Designing a minibinder for the tRNA-binding domain of phenylalanine–tRNA ligase

The surface this binder covers is made of strands, loops and a short stretch of helix. It belongs to the tRNA-binding domain of the phenylalanine–tRNA ligase beta subunit from Geobacter sulfurreducens.

Target sequence: GGGLDQVVVAVVEERRKHPNADKLSLCKVNNGREILDIVCGAQNFTAGDKVALAQIGAVLPGDFKIKRSKIRGEESCGMLCSERELGLSAESEGIMILPSDLPLGVPLF

Starting binder, 64 residues: MSAREKADKRIDEKFETMGISATDYKLGLTGLQMIADALSKTTDEEDKERLENLADDIRYEYMQ

A model of the two together, with the target as the first chain:
């Protein structure tokens, strides 16, 4: 089963405001192989940050399957994860920001 | 103040700092619970897809 092995280190290359939702960002996220369009509702990150990317096909705790989604009219090819979404904490503030020296594309688990 | 009221207040204060309304987060949790209940009773694949898409809207907009 490739559930959590589809959660990888990635870097945010661009973050801009979602045209239709003030709380959302449109991100260009590099997984080491390609640049993906990702929608994110967290506020605690900037371009250059390394993040935990759940790629399409990831299965997160609670049988939460990551798929290609359209969020307020914009496609998202995955999700940038918080500790809470990965089951690492009951609470978290925004998404995980990973050490800057981690290689892209490697599984977190 | 009851234990529930204390916990609610602490959640509210935390989310105010993060720029997320505690009300929005609580609505998100309720919405996801309602969707999970609906999914458990739904057999039509189109309806399941619509409910899952709605759950995604909630997760991305109200819970990150």
């Amino acid at each position: 089963g490739g559930g959590l092995d589809q959660v990888v280190v990635a870097v945010v290359e661009e973050r801009r405001k979602h045209p239709n939702a003030d709380k959302l960002s449109l991100c260009k996220v590099n997984n080491g192989r390609e640049i993906l369009d990702i929608v994110c509702g967290a506020q605690n990150f900037t371009a250059g940050d390394k993040v935990a990317l759940a790629q399409i096909g990831a299965v997160l705790p609670g049988d939460f399957k990551i798929k290609r989604s359209k969020i307020r009219g914009e496609e998202s090819c995955g999700m940038l994860c918080s500790e809470r979404e990965l089951g690492l904490s009951a609470e978290s503030e925004g998404i995980m920001i990973l050490p800057s020296d981690l290689p892209l594309g490697v599984p977190l688990f | 103040m009851s234990a529930r009221e204390k916990a609610d207040k602490r959640i509210d204060e935390k989310f105010e700092t993060m720029g997320i309304s505690a009300t929005d987060y609580k609505l998100g949790l309720t919405g996801l619970q309602m969707i999970a209940d609906a999914l458990s009773k739904t057999t039509d694949e189109e309806d399941k897809e619509r409910l899952e898409n709605l759950a995604d809207d909630i997760r991305y907009e109200y819970m990150q």

Every structure and effect described here comes from computational prediction, not from measurement. Each variant is made from, and compared with, the best design so far, called the current lead. At first this is the starting binder, which has no reliable placement on the target.

Problem: What follows from changing the binder's Tyr60 to Phe and Glu61 to Ser, both in helix 3?

Solution: Predicted binding stays equally poor. A hydroxyl and a negative charge are removed, but neither design is placed reliably enough to compare contacts.

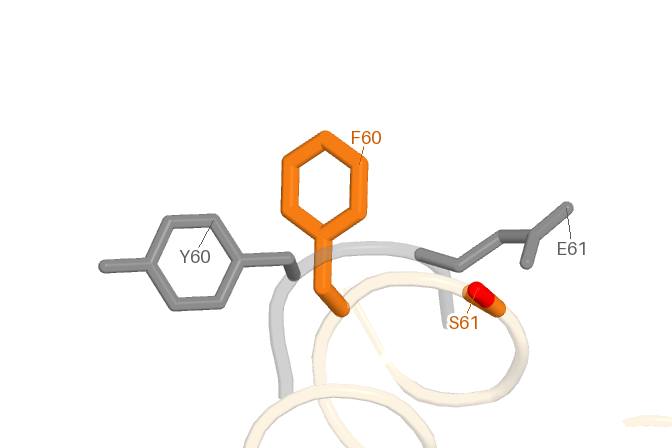
Tyr60 to Phe and Glu61 to Ser, with the old binder overlaid on the new pose, old side chains gray and new ones orange; target residues, blue when drawn, are out of range. Throughout, dashed lines are the polar contacts of just the one model drawn; the text follows the consensus of the predictions, so the two can differ.

Problem: How does the binder respond to Asp24 to Tyr in helix 2, Arg59 to Tyr in helix 3 and Gln64 to Trp at its C-terminus?

Solution: The predicted effect is neutral. Three new aromatic rings offer more packing surface, yet the binding position remains uncertain.

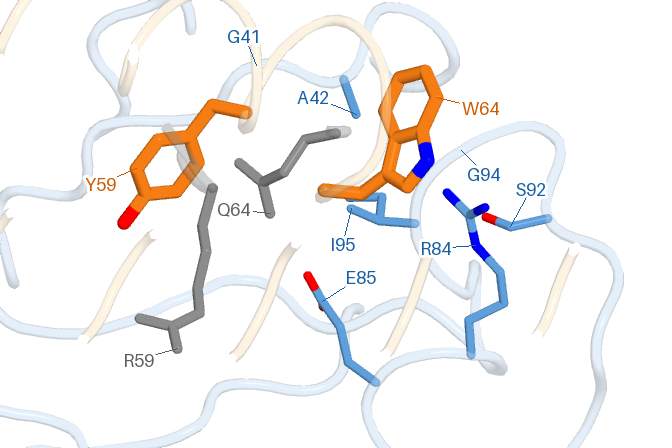
Gln64 to Trp and Arg59 to Tyr, with target residues including Gly41, Ala42, Arg84 and Glu85.

Problem: What does Tyr25 to Gln do in binder helix 2?

Solution: Predicted affinity is unchanged. Trading the ring for a polar amide leaves the interface undefined.

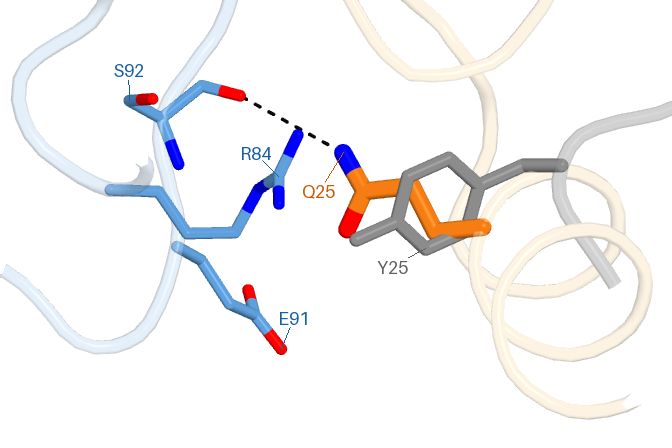
Tyr25 to Gln, with target Arg84, Glu91 and Ser92.

Problem: What is the effect of Met18 to Lys in binder helix 1?

Solution: The variant is predicted to bind just as poorly. A positive charge replaces a nonpolar side chain, and no dependable contacts emerge.

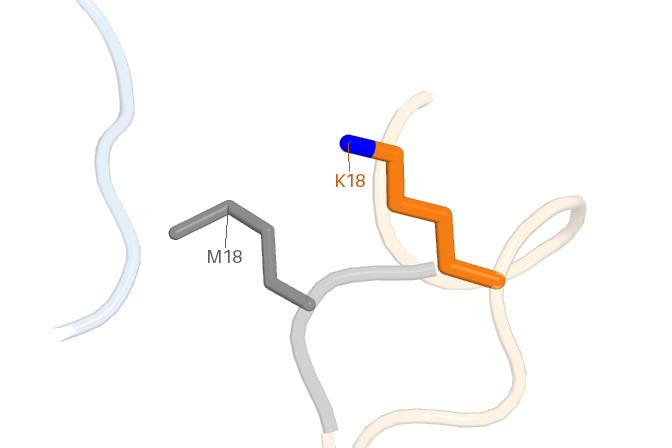
Met18 to Lys, with the old binder overlaid on the new pose.

Problem: Suppose the binder takes Lys14 to Gln in helix 1, Tyr60 to Trp in helix 3 and Met63 to Ser in its tail. What results?

Solution: Predicted affinity again stays level. Even with a larger ring at position 60, the binder finds no clear seat.

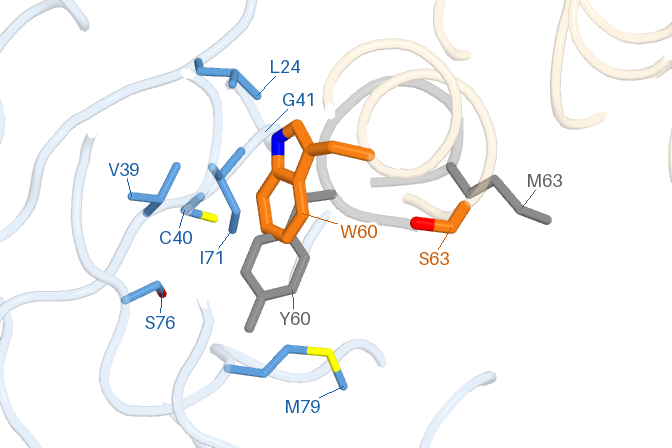
Tyr60 to Trp and Met63 to Ser, with target residues including Leu24, Val39, Ile71 and Met79.

Problem: What comes of Ser2 to Thr at the binder's N-terminal end and Ala7 to Ile in helix 1?

Solution: These mutations make no predicted difference. The two branched side chains leave placement unresolved, and the starting binder is still the current lead.

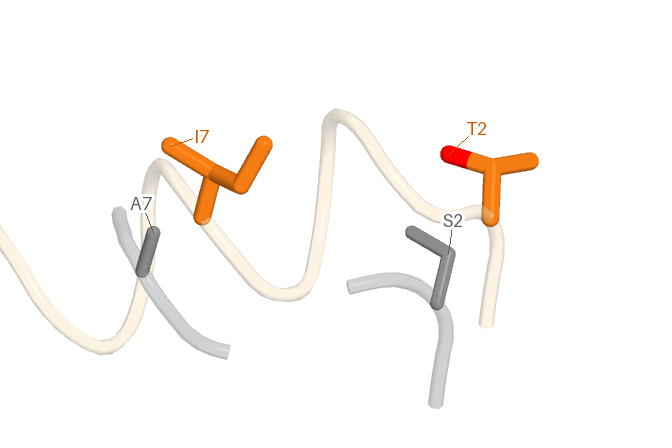
Ser2 to Thr and Ala7 to Ile, with no target residue in range.

Problem: How does the binder fare with Asp12 to Leu in helix 1, Ile20 to Glu in the following loop and Asn53 to Glu in helix 3?

Solution: It is predicted to bind more tightly and becomes the current lead. The binder now takes a definite position, although none of the new side chains consistently touches the target. The contacts do not explain the gain, and no single mutation can be credited.

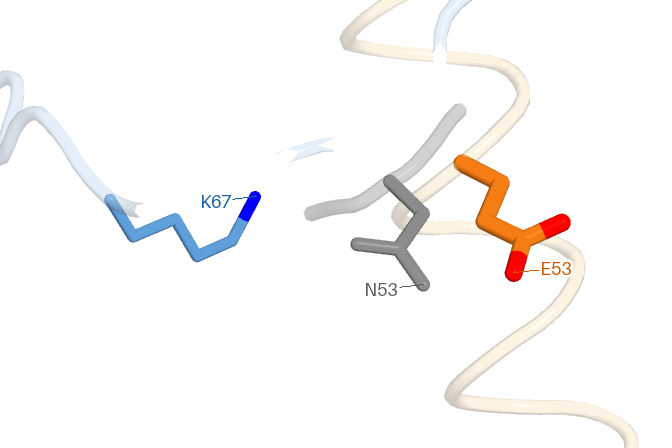
Asn53 to Glu, with target Lys67.

Problem: What happens with Ser2 to Thr near the binder's N-terminus, Arg4 to Lys in helix 1 and Ile58 to Val in helix 3?

Solution: The predicted effect is probably negative, so the current lead stands. None of the original residues has a lasting target contact, yet these conservative swaps make placement uncertain again. The cause is unclear.

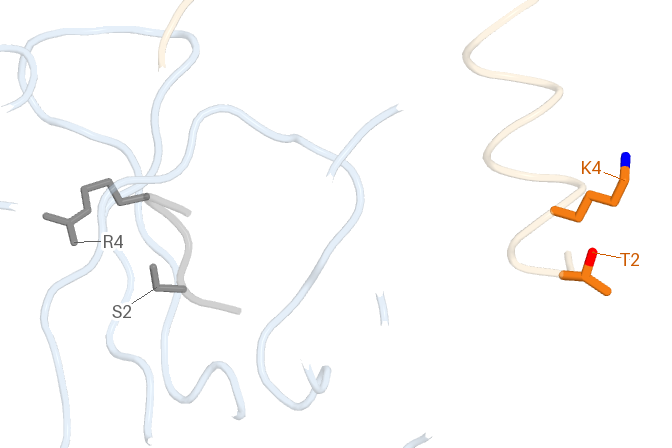
Arg4 to Lys and Ser2 to Thr, with the old binder overlaid on the new pose.

Problem: How does Tyr25 to Arg in helix 2 affect the binder?

Solution: Predicted affinity is about the same, and Tyr25 stays. The tyrosine rests against target Arg84, whereas arginine brings a like charge close to it. The binder shifts, setting its Arg4, Arg10 and Ile11 against target Gly62, Ala90 and Arg84, respectively. These contacts may offset the repulsion.

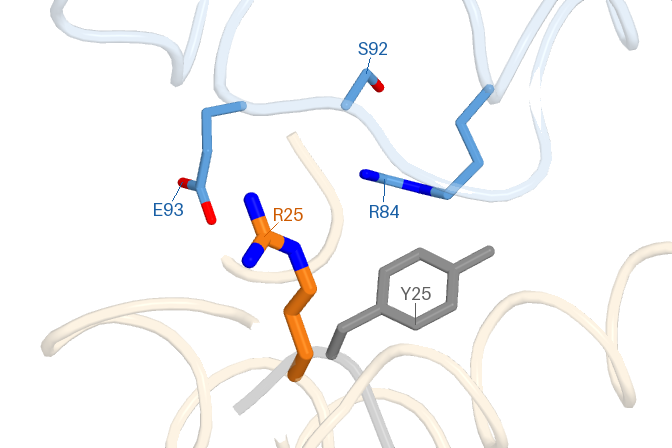
Tyr25 to Arg, with target Arg84, Ser92 and Glu93.

Problem: What do Ala3 to Ile in binder helix 1 and Lys26 to Glu in helix 2 do together?

Solution: Predicted affinity increases greatly, and both mutations are carried forward. Neither position holds a target contact before or after. Elsewhere, binder Asp8 and Asp57 gain salt bridges to target Arg72, and binder Glu61 settles against that same residue. Carboxylates suit arginine's broad, positively charged tip, so this cluster plausibly underlies the gain. How either mutation encourages it is not evident.

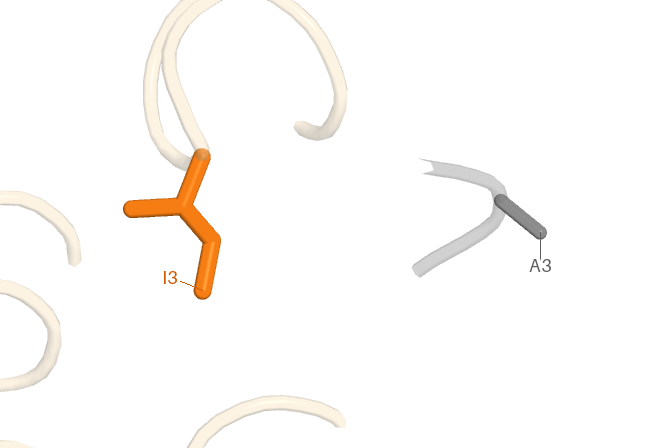
Ala3 to Ile, with the old binder overlaid on the new pose.

Problem: What follows from Glu61 to Val in binder helix 3, with Met63 to Trp and Gln64 to Val in the tail?

Solution: The variant is predicted to bind far more weakly and is dropped. In the current lead, Glu61 lies against target Leu24 and Arg72, forming a salt bridge with the latter. Binder Gln64 hydrogen-bonds to the backbone of target Gly41 and Leu80 and nestles against Gly41 and Ala42, while binder Met63 only grazes target Arg84 and Glu85. The variant has no reliable placement. Valine side chains can supply neither charge nor hydrogen bonds, a likely reason, though the bulky tryptophan may contribute.

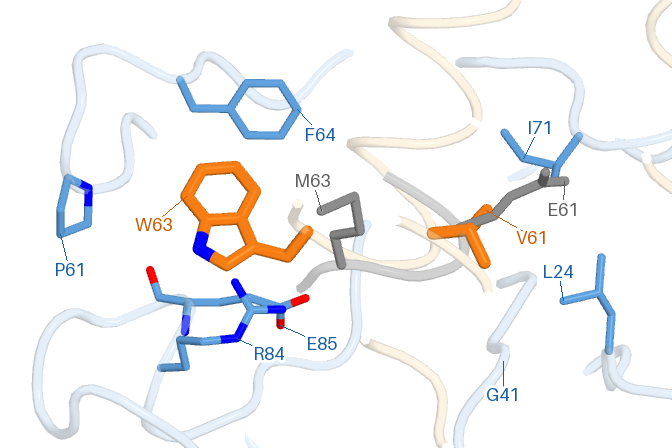
Met63 to Trp and Glu61 to Val, with the old binder overlaid on the new pose and target residues including Leu24, Arg84 and Glu85.

Problem: What does Arg4 to Lys in binder helix 1 do alone?

Solution: The predicted effect is positive, making this the current lead. Binder Arg4 sits near the like charge of target Arg72, whereas lysine keeps no regular target contact. Lysine is also positive, so any relief presumably comes from where its charge sits. Its earlier appearance involves two other mutations and a lead without this close approach, which may explain the different outcome.

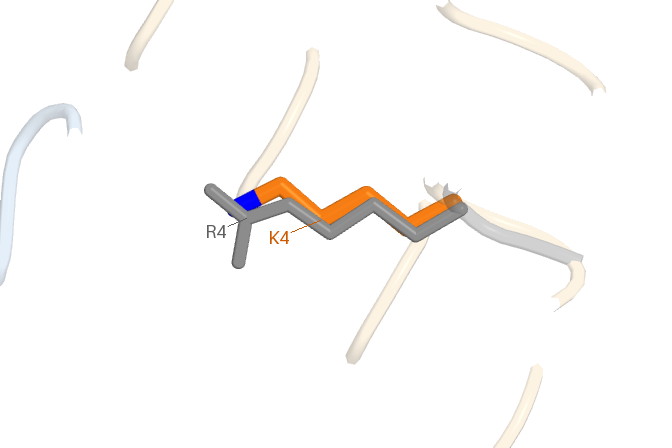
Arg4 to Lys, with no target residue in range.

Problem: How do Glu52 to Gln, Asp57 to Ile and Tyr60 to Phe, all in helix 3, affect the binder?

Solution: Predicted affinity decreases sharply, and none is kept. Position 52 has no persistent contact either way. Ile57 touches target Ile71 and Arg72 but loses aspartate's salt bridge to Arg72 and hydrogen bond to its backbone. Phe60 preserves the packing against target Val39, Ile71 and Met79 but lacks tyrosine's hydrogen bond to the Gly78 backbone.

Binder Asp8 also loses its bridge to target Arg72, and binder Glu61 leaves target Leu24. New hydrogen bonds, from binder Tyr25 to target Arg84 and between the backbones of binder Gln64 and target Gly94, apparently cannot compensate. Disruption around Arg72 is a plausible cause, but the mutations' separate shares are unknown.

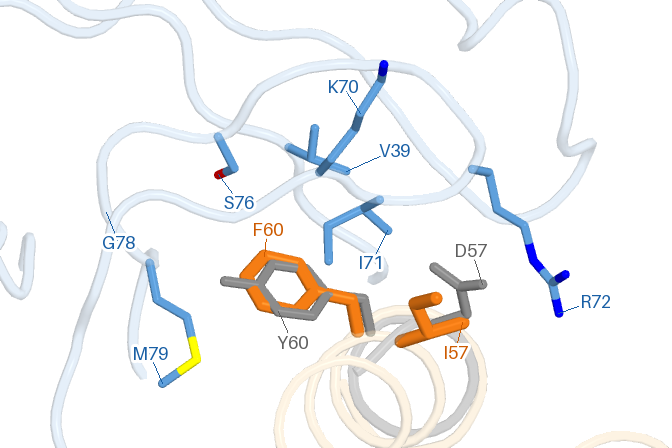
Tyr60 to Phe and Asp57 to Ile, with target residues including Val39, Ile71, Arg72, Gly78 and Met79.

Problem: What results from Glu61 to Asp in binder helix 3?

Solution: The predicted effect is strongly negative, so glutamate stays. Glu61 packs against target Leu24 and Arg72 and pairs with the arginine's charge; with aspartate, the whole binding position becomes uncertain. Aspartate keeps the charge but is one methylene shorter, suggesting that reach matters. Its lower helix propensity may also contribute.

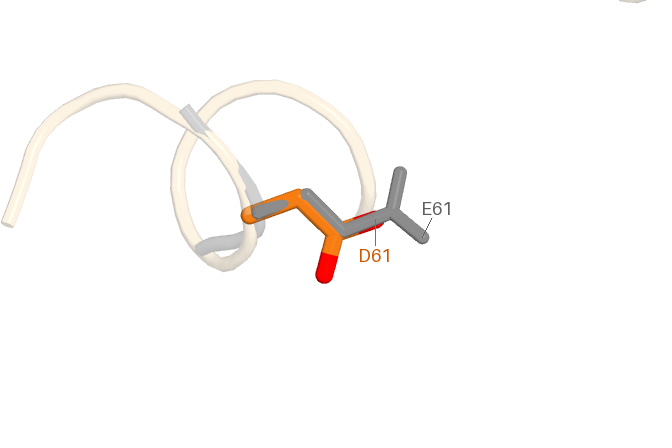
Glu61 to Asp, with the old binder overlaid on the new pose.

Problem: What is the effect of Asp56 to Trp in binder helix 3?

Solution: This variant is predicted to bind more weakly and is set aside. It exchanges a salt bridge with target Lys67 for packing against target Phe64 and Met79. Binder Gln64 gains hydrogen bonds to target Glu85 and the Gly94 backbone, but binder Tyr60 loses its bond to target Gly78, and binder Tyr62 parts from target Lys23. The added nonpolar contact seems not to repay these losses.

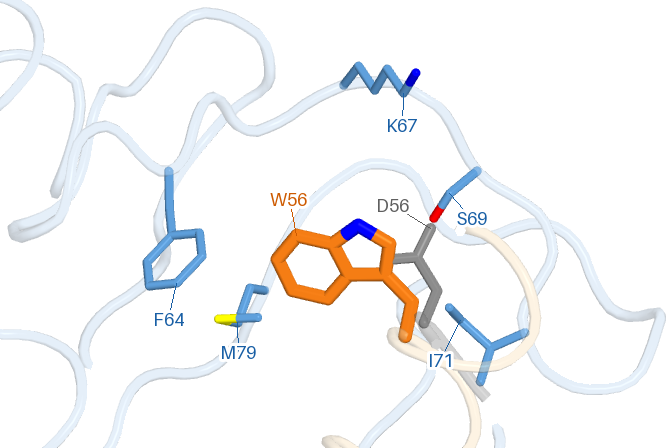
Asp56 to Trp, with target residues including Phe64, Lys67 and Met79.

The best design overall is predicted to bind far more tightly than the start, with a confidently modelled interface. It carries Ala3 to Ile, Arg4 to Lys, Asp12 to Leu, Ile20 to Glu, Lys26 to Glu and Asn53 to Glu.

Final sequence: MSIKEKADKRILEKFETMGESATDYELGLTGLQMIADALSKTTDEEDKERLEELADDIRYEYMQ

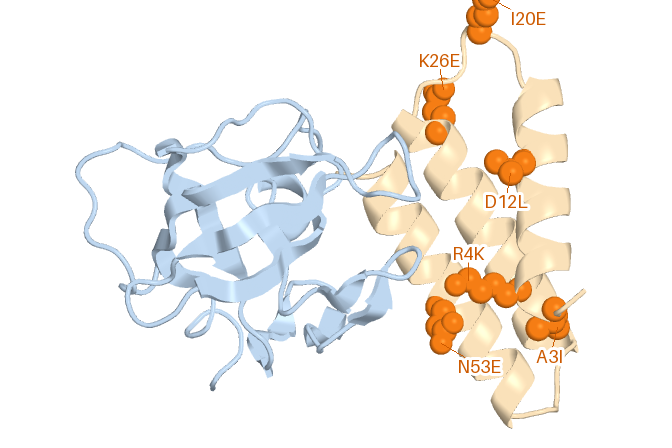
The final complex, with the target pale blue, the binder pale orange and side chains that differ from the start as orange spheres.

The retained mutations appear to act indirectly, since original residues, chiefly in helix 3, carry the interface. The predictions favor acidic binder residues around target Arg72: Asp8, Asp57 and a full-length glutamate at position 61. They also favor Asp56 opposite target Lys67.

The preferred model has binder Tyr60 covering target Val39, Ile71 and Met79 while bonding to the Gly78 backbone, and binder Gln64 bonding to the target backbone at Gly41 and Leu80, though neither is tested alone. Binder Asp24 and Tyr62 meet target Lys23 through a salt bridge and packing, respectively, while binder Tyr25 rests on target Arg84 and binder Arg59 on target Phe64.

The predictions argue against arginine at binder position 4, against shortening Glu61, and against trading the salt bridges and hydrogen bonds of helix 3 and the tail for nonpolar bulk.